The target is a bacterial protein annotated as a putative toxin-antitoxin system toxin component of the PIN family.

Target sequence: MRPLRVVLDTNVLLSALLFRSGRLRWIEHLWVRGQIVPLVSKATTEELIRVLEYPKFRLSPLERQTVLEAFLPFAEAVFVEGSAGSPPCRDPHDVPFLALARRGHANYLVSGDADLLSVKESPPFSIVTPEAFKTILNSIKGIQ

Starting binder sequence: MTLEEYKKEAEEAKKEAFKQFFTEYNTPEKEGEAFALSLKKNAEARDKFLKALRRVFDKEAELAAQ

Structure prediction before any mutation:
Amino acid sequence: MRPLRVVLDTNVLLSALLFRSGRLRWIEHLWVRGQIVPLVSKATTEELIRVLEYPKFRLSPLERQTVLEAFLPFAEAVFVEGSAGSPPCRDPHDVPFLALARRGHANYLVSGDADLLSVKESPPFSIVTPEAFKTILNSIKGIQ
Amino acid sequence: MTLEEYKKEAEEAKKEAFKQFFTEYNTPEKEGEAFALSLKKNAEARDKFLKALRRVFDKEAELAAQ
């Protein structure tokens, strides 16, 4: 069975990686066990690194490296040339995720962001909340 | 090989995959063909790590079945 190709927005990644009792830790289990292939680009990786430096997370440089080590070795890197060809959206912050999902041939883009969830163009991938994604996975045999 | 030996191999491969990804990410201004070569090196390191990790999971499953 071919693993699902998934783009996770930065907030979803942080929720999965930083909050031990968080309701999104099950997503980490999926990429650790090879049930999904998380996709990244240079732009989305830069955003993750930058957001981990925000003072509100109170992470030391070593702690930031530990978080990145829990994710990046599992991720498939995708070449994305600029934002050309991405679906239109209101928030420029969202453009790299849409471009990554298109160029990486994602099945899903997982986000709680209202601007991403409201994209009306019919992209070749589904934009879903983490809760909807979990429901979809529970209905697919072979995902455990 | 023992489970601990498989875990050590996977951990070493994980560190190498991270180092390869992080090194290329920290190299500014890679574009076009240079970035495509970087993606190939990342994919090779990632594949080696994931294969080593699969061997850990296979060994864990074998021991749990005893």
């Amino acid at each position: 069975m071919r693993p699902l190709r998934v783009v996770l927005d930065t907030n979803v990644l942080l929720s999965a990686l930083l909050f031990r009792s968080g309701r999104l830790r099950w997503i980490e289990h999926l990429w650790v066990r090879g049930q999904i292939v998380p996709l990244v680009s240079k732009a989305t990786t830069e955003e993750l690194i930058r957001v981990l430096e925000y003072p509100k997370f109170r992470l030391s440089p070593l702690e930031r490296q530990t978080v990145l080590e829990a994710f990046l070795p599992f991720a498939e890197a995708v070449f994305v040339e600029g934002s050309a060809g991405s679906p239109p959206c209101r928030d420029p912050h969202d453009v790299p995720f849409l471009a990554l999902a298109r160029r990486g041939h994602a099945n899903y883009l997982v986000s709680g962001d209202a601007d991403l969830l409201s994209v009306k163009e019919s992209p070749p991938f589904s934009i879903v909340t983490p809760e909807a994604f979990k429901t979809i996975l529970n209905s697919i045999k072979g995902i455990q | 090989m023992t489970l601990e030996e498989y875990k050590k191999e996977a951990e070493e491969a994980k560190k190498e995959a991270f180092k390869q990804f992080f090194t290329e990410y920290n190299t500014p201004e890679k574009e076009g063909e240079a970035f495509a070569l970087s993606l190939k090196k990342n994919a090779e390191a990632r594949d080696k790590f994931l294969k080593a990790l699969r061997r850990v999971f296979d060994k864990e499953a074998e021991l749990a079945a005893q």

All structures and outcomes below are computed predictions, and none has been tested by experiment.

## Variant 1

What does G32→F + R46→Q + L50→E do to the starting binder?

Result: It is predicted to destabilize the complex severely, and no reliable binding pose emerges. In the starting design, R46 on the second helix hydrogen-bonds to the backbone of target F74 and A75, while L50 rests against target F74. Shortening the arginine and putting a charge beside that ring could both be costly. Loop residue G32 has no stable target contact, although a bulky replacement might distort the loop.

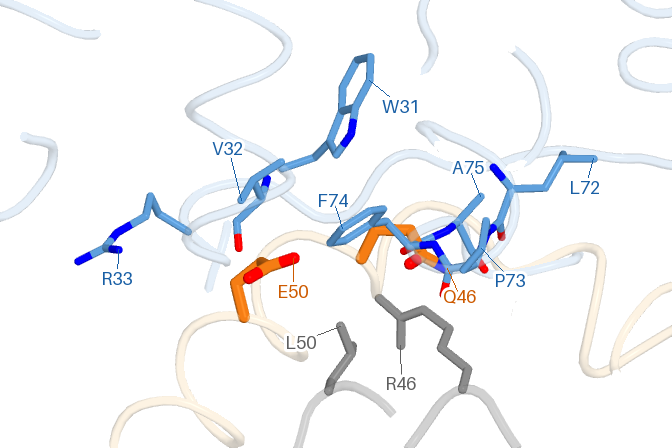
R46→Q + L50→E near target P73, F74 and A75, with the variant laid onto the earlier pose (old side chains gray, new ones orange, target residues blue). The close-ups each come from a single predicted structure, whose polar contacts are dashed; the description keeps to bonds found in a majority of the models.

## Variant 2

How does the starting binder respond to F21→L + F35→I + F49→I?

Result: Binding is predicted to weaken sharply, with no dependable placement on the target. The original rings cover separate patches: F21 meets target V40, T45 and L72, F35 meets target F79, and F49 meets target P73 and F74. The replacements remain hydrophobic but may be too small or differently shaped to maintain this packing together.

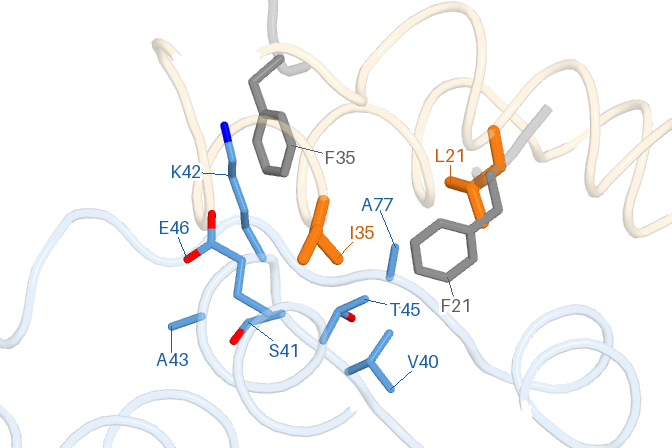
F21→L + F35→I near target V40, T45 and A77, with the variant superimposed on the earlier pose.

## Variant 3

What follows from Y25→F + L39→F + R46→L in the starting binder?

Result: The combination is predicted to be very harmful, leaving the pose uncertain. Originally, Y25 lies against target K42, T45, E46 and I49, and L39 against target A77 and F79. Leucine at binder position 46 cannot make arginine's side-chain hydrogen bonds. Losing R46 is shared with variant 1, making it a suspect, though neither variant isolates it.

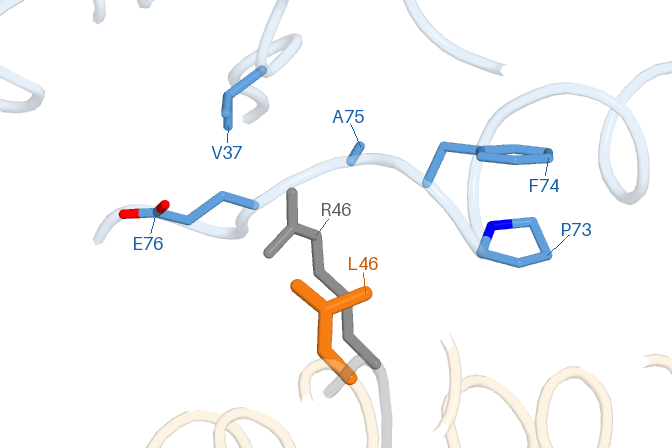
R46→L near target F74, A75 and E76, with the variant placed on the earlier pose.

## Variant 4

How does the starting binder fare with Y25→F + N26→R + L39→M?

Result: This set is predicted to stabilize the complex, and all three replacements carry forward into the current lead. Without its hydroxyl, binder residue 25 stays on target K42 but trades T45, E46 and I49 for S41, A77 and V78. Binder R26 reaches target I49, where asparagine had no lasting contact. The flexible M39 lies on target A77 and V78 instead of A77 and F79. The rearranged packing may fit better, but no single replacement can be credited.

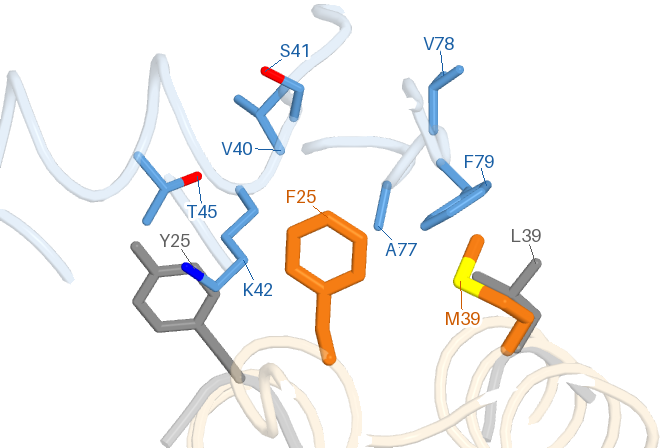
Y25→F + L39→M near target S41, K42, A77 and V78, with the old binder laid onto the new pose.

## Variant 5

What happens when the current lead takes E24→W in its first helix?

Result: Binding is predicted to strengthen greatly, and this variant becomes the current lead. The glutamate had no persistent target contact, whereas tryptophan packs against target S41, K42 and A77. Binder F25 leaves target S41 and A77, returns to T45 and E46, and gains a backbone hydrogen bond to K42. Binder R26 loses target I49. The large ring plausibly covers unused surface and lets its neighbor settle, and removing the negative charge may also help.

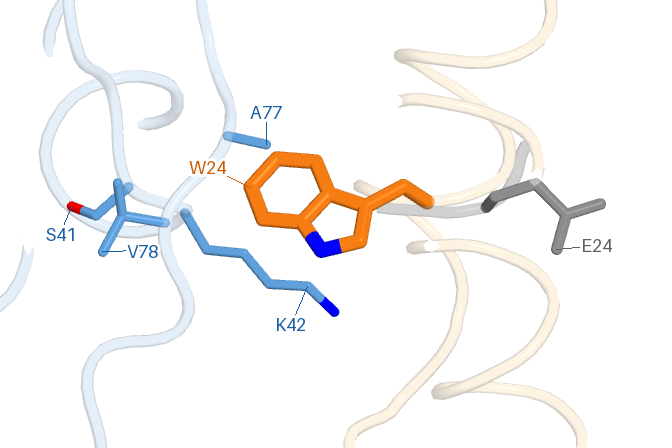
E24→W beside target S41, K42, A77 and V78.

## Variant 6

What is the effect of F21→I + W24→Q + F49→L on the current lead?

Result: These replacements are predicted to weaken binding and are dropped. Binder I21 keeps target L72 but exchanges V40 and T45 for A75 and A77. Binder Q24 retains only target A77, while L49 preserves the contacts with target P73 and F74. Binder F25 slides back toward target S41 and A77, losing E46, I49 and its hydrogen bond to K42. A new salt bridge from binder R46 to target E76 apparently cannot offset the altered packing.

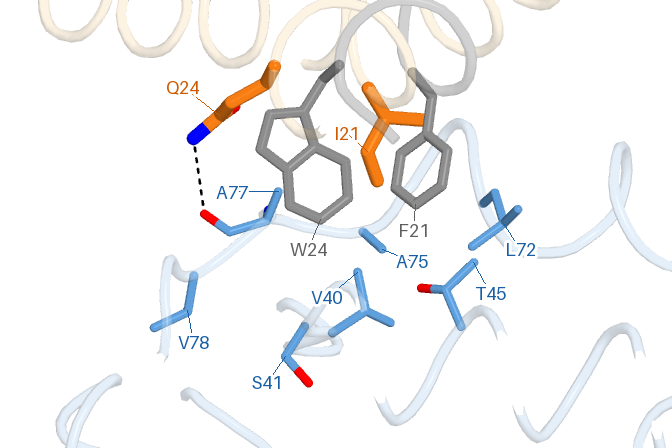
F21→I + W24→Q near target V40, S41, L72 and A77.

## Variant 7

How does F18→L + F25→N + F35→Q compare with the current lead?

Result: The set is predicted to be harmless but no improvement, so the lead stands. Binder L18 keeps target E69, L72 and P73 but loses Q65 and L68. Binder N25 only grazes the target and lacks the hydrogen bond to K42, while Q35 still meets target F79. Binder M39 gains target F79, and binder F22 loses target I49. The contacts do not explain why these losses cost so little.

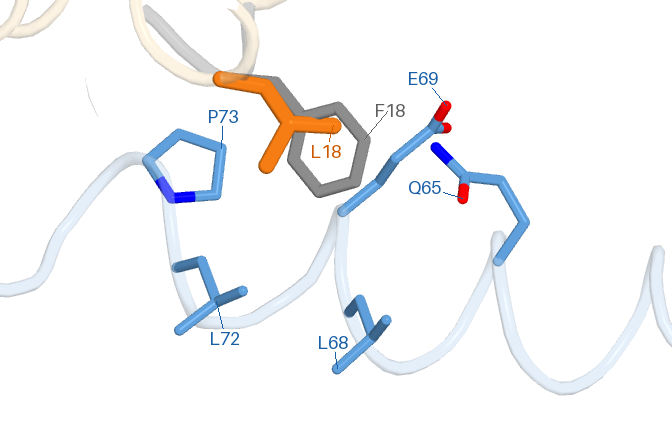
F18→L beside target Q65, L68, E69, L72 and P73.

## Variant 8

What does F22→M + F25→Y + R54→Q do to the current lead?

Result: Predicted binding stays about the same, and the lead is retained. Binder M22 merely brushes target I49 and L72, where phenylalanine packed. Binder Y25 keeps the same packing and backbone hydrogen bond to target K42, so there appears to be room for a hydroxyl. Binder position 54 has no regular target contact with either side chain.

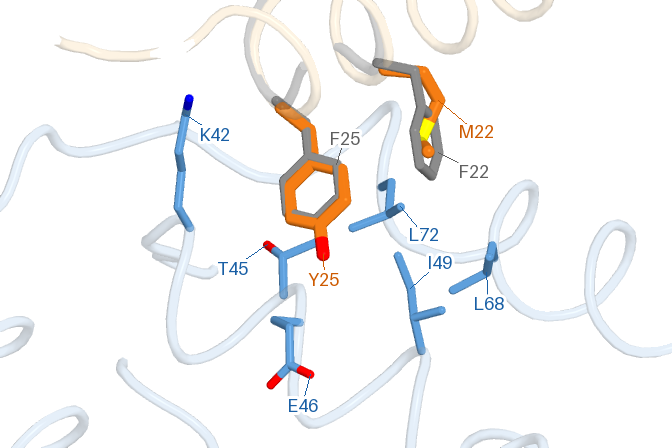
F25→Y + F22→M near target K42, T45, I49 and L72.

## Variant 9

What comes of E29→K in the loop of the current lead?

Result: The charge reversal is predicted to be harmless, with no gain to carry forward. Binder E29 forms a salt bridge with target K42 and touches target F79, and lysine keeps only the latter contact. The ion pair seems to contribute little, perhaps because water competes for charges on a loop.

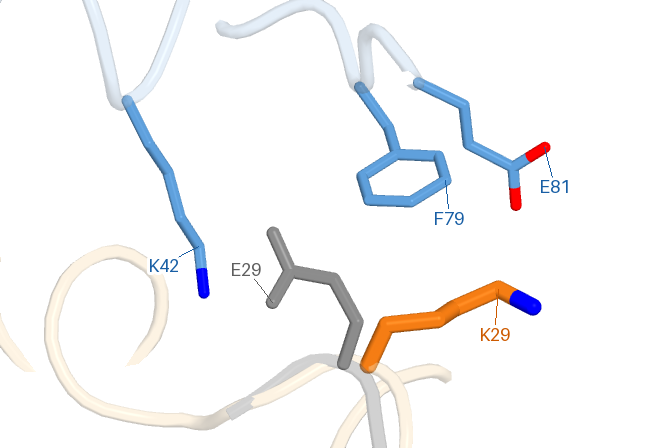
E29→K near target K42, F79 and E81.

## Variant 10

How does the current lead respond to P28→D + M39→Y + D47→K?

Result: The predicted stability of the complex hardly moves, and the lead stays. In the lead, M39 only skims target A77 and F79; tyrosine packs against A77 and hydrogen-bonds to its backbone. Binder position 28 stays in faint contact with target K42, and binder position 47 remains unengaged. The added hydrogen bond may simply replace one made with water.

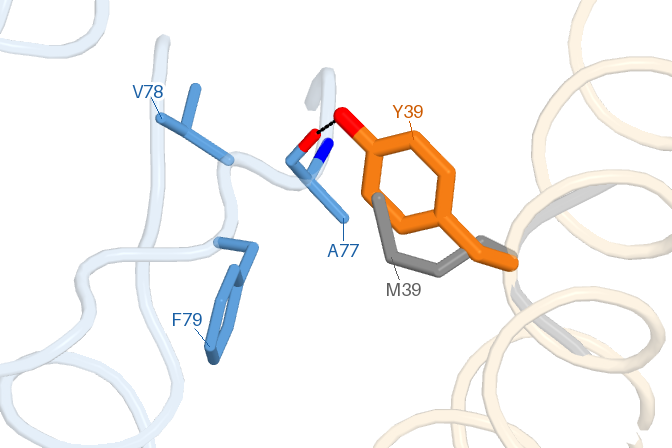
M39→Y beside target A77, V78 and F79.

## Variant 11

What happens with F21→H in the first helix of the current lead?

Result: Histidine is predicted to leave binding essentially unchanged and is not adopted. It gives up target V40 and T45, but packs against target L72 and A75 and hydrogen-bonds to the L72 backbone. Meanwhile, binder W24 gains target V40, and binder F35 gains target K42. A polar ring may work here because its hydrogen bond and its neighbors make up for lost packing.

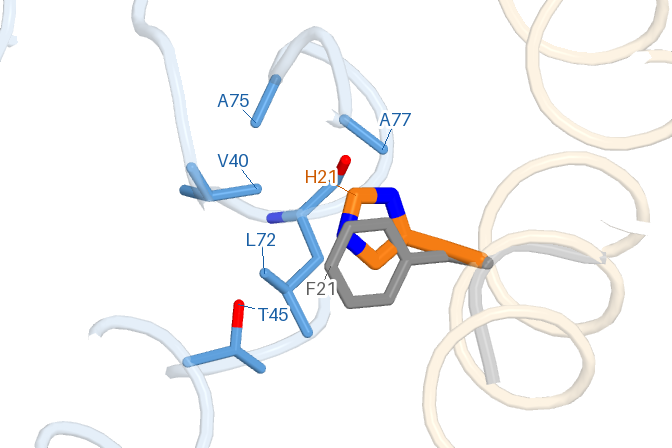
F21→H among target V40, T45, L72 and A75.

## Variant 12

How does the current lead fare with F21→V + E29→Q + R46→F?

Result: This variant is predicted to destabilize the complex greatly and is discarded. Binder V21 retains only target L72, and Q29 loses the salt bridge to target K42. Binder F46 still lies against target F74, A75 and E76 but cannot make arginine's hydrogen bonds. Binder F22 loses target I49 and L72, and binder F25 stops packing against target K42, though binder W24 gains target V40. Since variant 9 tolerated losing the salt bridge, positions 21 and 46 are the likelier causes.

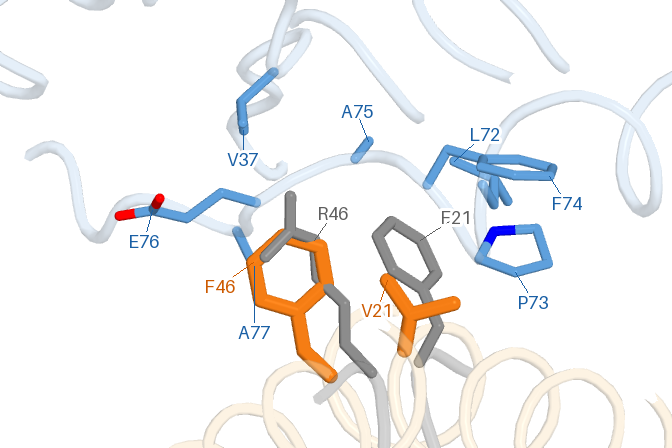
R46→F + F21→V near target L72, F74, A75 and E76.

## Variant 13

What is the effect of W24→L + F25→H + F57→L on the current lead?

Result: No appreciable change in binding is predicted, so the lead remains. Binder L24 scarcely reaches target A77. Binder H25 keeps target K42, T45 and E46 but loses I49, and the backbone hydrogen bonds from binder residues 25 and 27 to target K42 disappear. Binder L57 loosens on target V32 and R33, while binder L53 gains V32. The contacts leave this tolerance unexplained, and they caution against crediting the gain in variant 5 solely to tryptophan's ring.

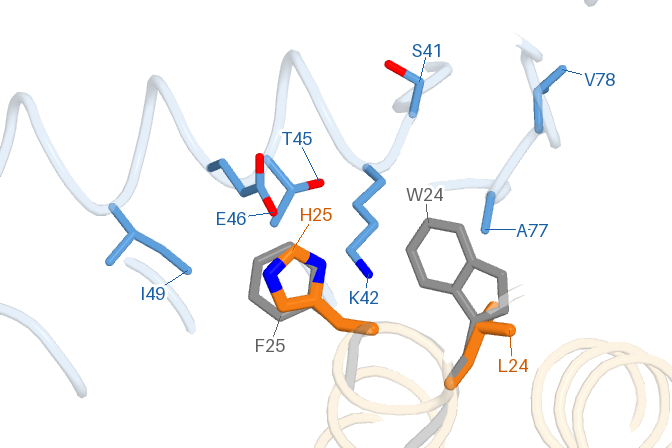
F25→H + W24→L near target K42, T45, E46 and A77.

## Variant 14

What does W24→Y + F25→Y + M39→F do to the current lead?

Result: The replacements are predicted to be harmless without being helpful, and none is kept. Binder Y24 loses target S41 but retains K42 and A77 and adds hydrogen bonding with K42. Binder Y25 preserves the phenylalanine's contacts, and F39 packs more fully than methionine, against target A77, V78 and F79. This surface appears to accept different aromatic rings without rewarding the added contact.

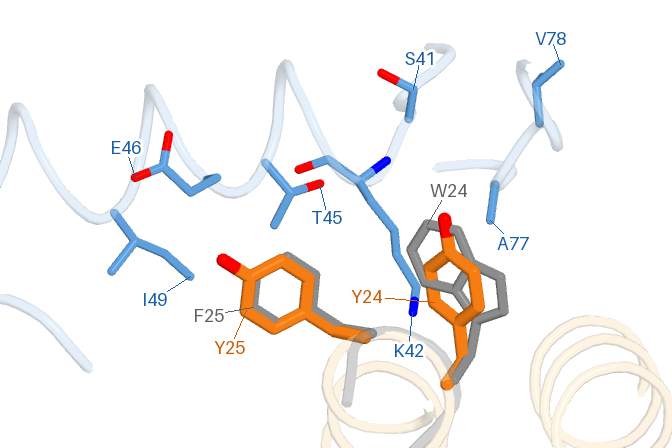
F25→Y + W24→Y near target S41, K42, T45 and A77.

## Variant 15

How does F18→I + L53→V + F57→Y compare with the current lead?

Result: The complex is predicted to be about equally stable, and the lead holds. Binder I18 keeps only target E69 and P73, and binder F22 loses target I49. Shortening binder residue 53 trades target F74 for a glancing contact with V32, while binder Y57 still covers target V32 and R33. The lost contacts seem to be secondary.

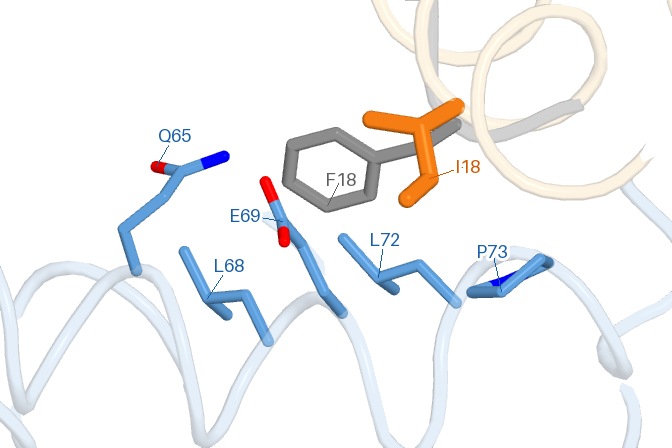
F18→I beside target E69, L72 and P73.

## Variant 16

What follows from F18→V alone in the current lead?

Result: Valine is predicted to neither strengthen nor weaken binding noticeably, and it is not carried forward. It touches target E69 and P73 but misses Q65, L68 and L72, and binder F22 again loses target I49. This isolated replacement suggests that the long reach of F18 is dispensable.

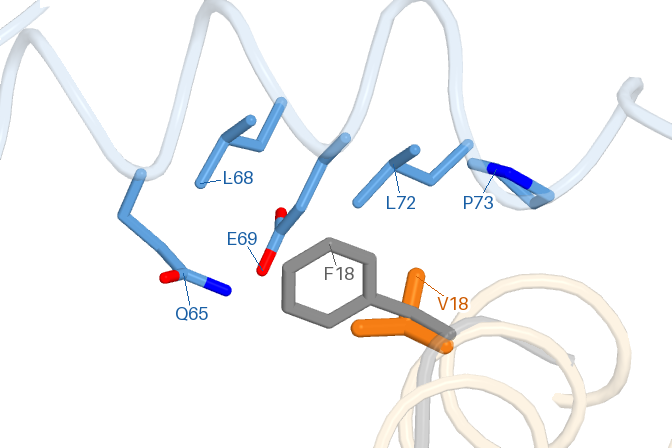
F18→V beside target Q65, L68, E69, L72 and P73.

## Variant 17

How does the current lead respond to F18→W + E29→H + L50→I?

Result: Predicted binding is much the same, leaving the lead in place. Binder W18 meets the same target residues as phenylalanine, so its extra bulk reaches nothing new. Binder H29 keeps target F79 but loses K42, and binder I50 stays on target F74, consistent with a hydrophobic side chain suiting that ring. Binder R46 stops packing against target A75 but keeps its hydrogen bonds.

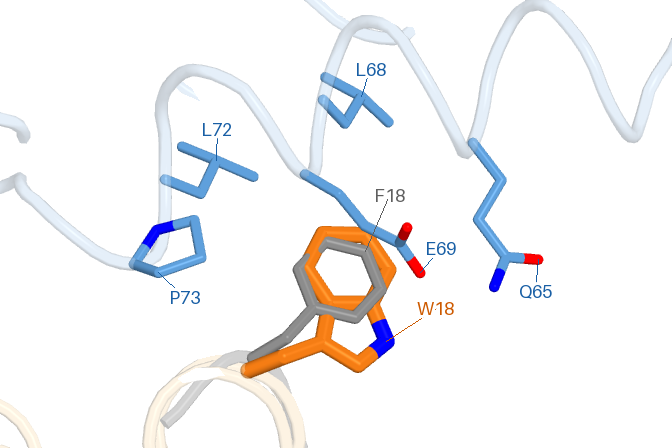
F18→W beside target Q65, L68, E69, L72 and P73.

## Variant 18

What happens when the current lead takes E29→N?

Result: This replacement is predicted to be harmless, offers no advantage and is not kept. The neutral asparagine still touches target F79 but loses the packing and salt bridge with target K42. As with lysine, the outcome suggests that this loop position needs no negative charge.

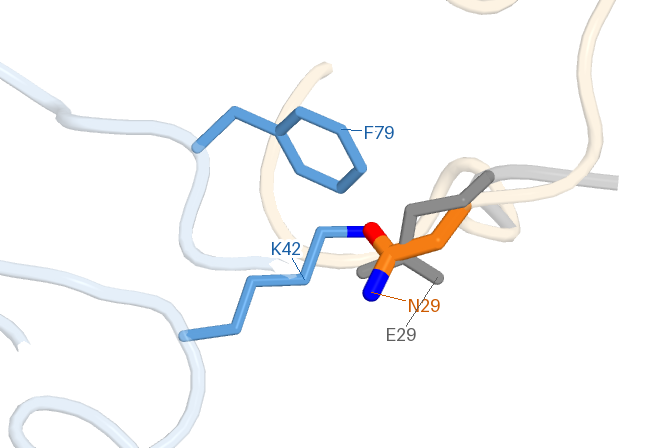
E29→N near target K42 and F79.

## The overall best design

Variant 5 is the best design, carrying E24→W + Y25→F + N26→R + L39→M. It is predicted to bind much more strongly than the starting binder, with a confidently modelled interface.

Final binder sequence: MTLEEYKKEAEEAKKEAFKQFFTWFRTPEKEGEAFALSMKKNAEARDKFLKALRRVFDKEAELAAQ

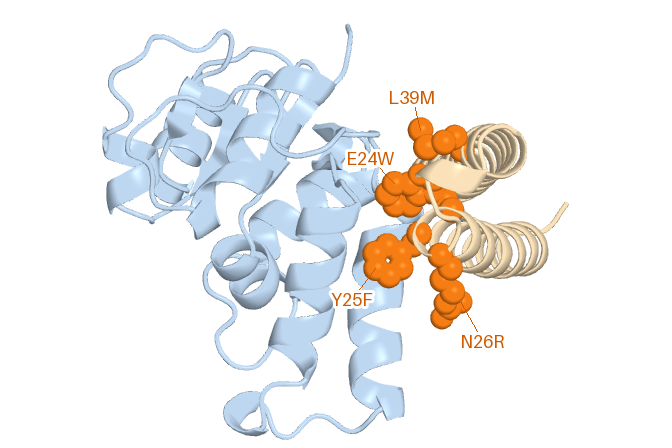
The whole final complex, with the target pale blue, the binder pale orange and the side chains that differ from the start as orange spheres.

## What this target wants from a binder

The predictions favor hydrophobic coverage of target L72, P73 and F74, extended toward S41, K42 and A77. At binder position 24, they favor tryptophan over glutamate, the clearest single gain, although tyrosine and leucine are tolerated in combinations. Phenylalanine or tyrosine at binder position 25 preserves the packing and hydrogen bond at target K42, but smaller polar residues can also be accommodated.

They also favor keeping R46 to hydrogen-bond with the backbone of target F74 and A75, a ring such as phenylalanine or histidine at binder position 21, F49 against target P73 and F74, and a hydrophobic residue at binder position 50. Every variant that replaces R46 or F49, or puts an aliphatic side chain at position 21, is predicted to weaken binding. Those changes are best avoided, as is glutamate at position 50, though each appears only alongside other replacements.

Binder positions 18, 29, 39 and 57 are more permissive. In these predictions, extra bulk at 18, extra contacts at 39 and the salt bridge at 29 bring no clear benefit.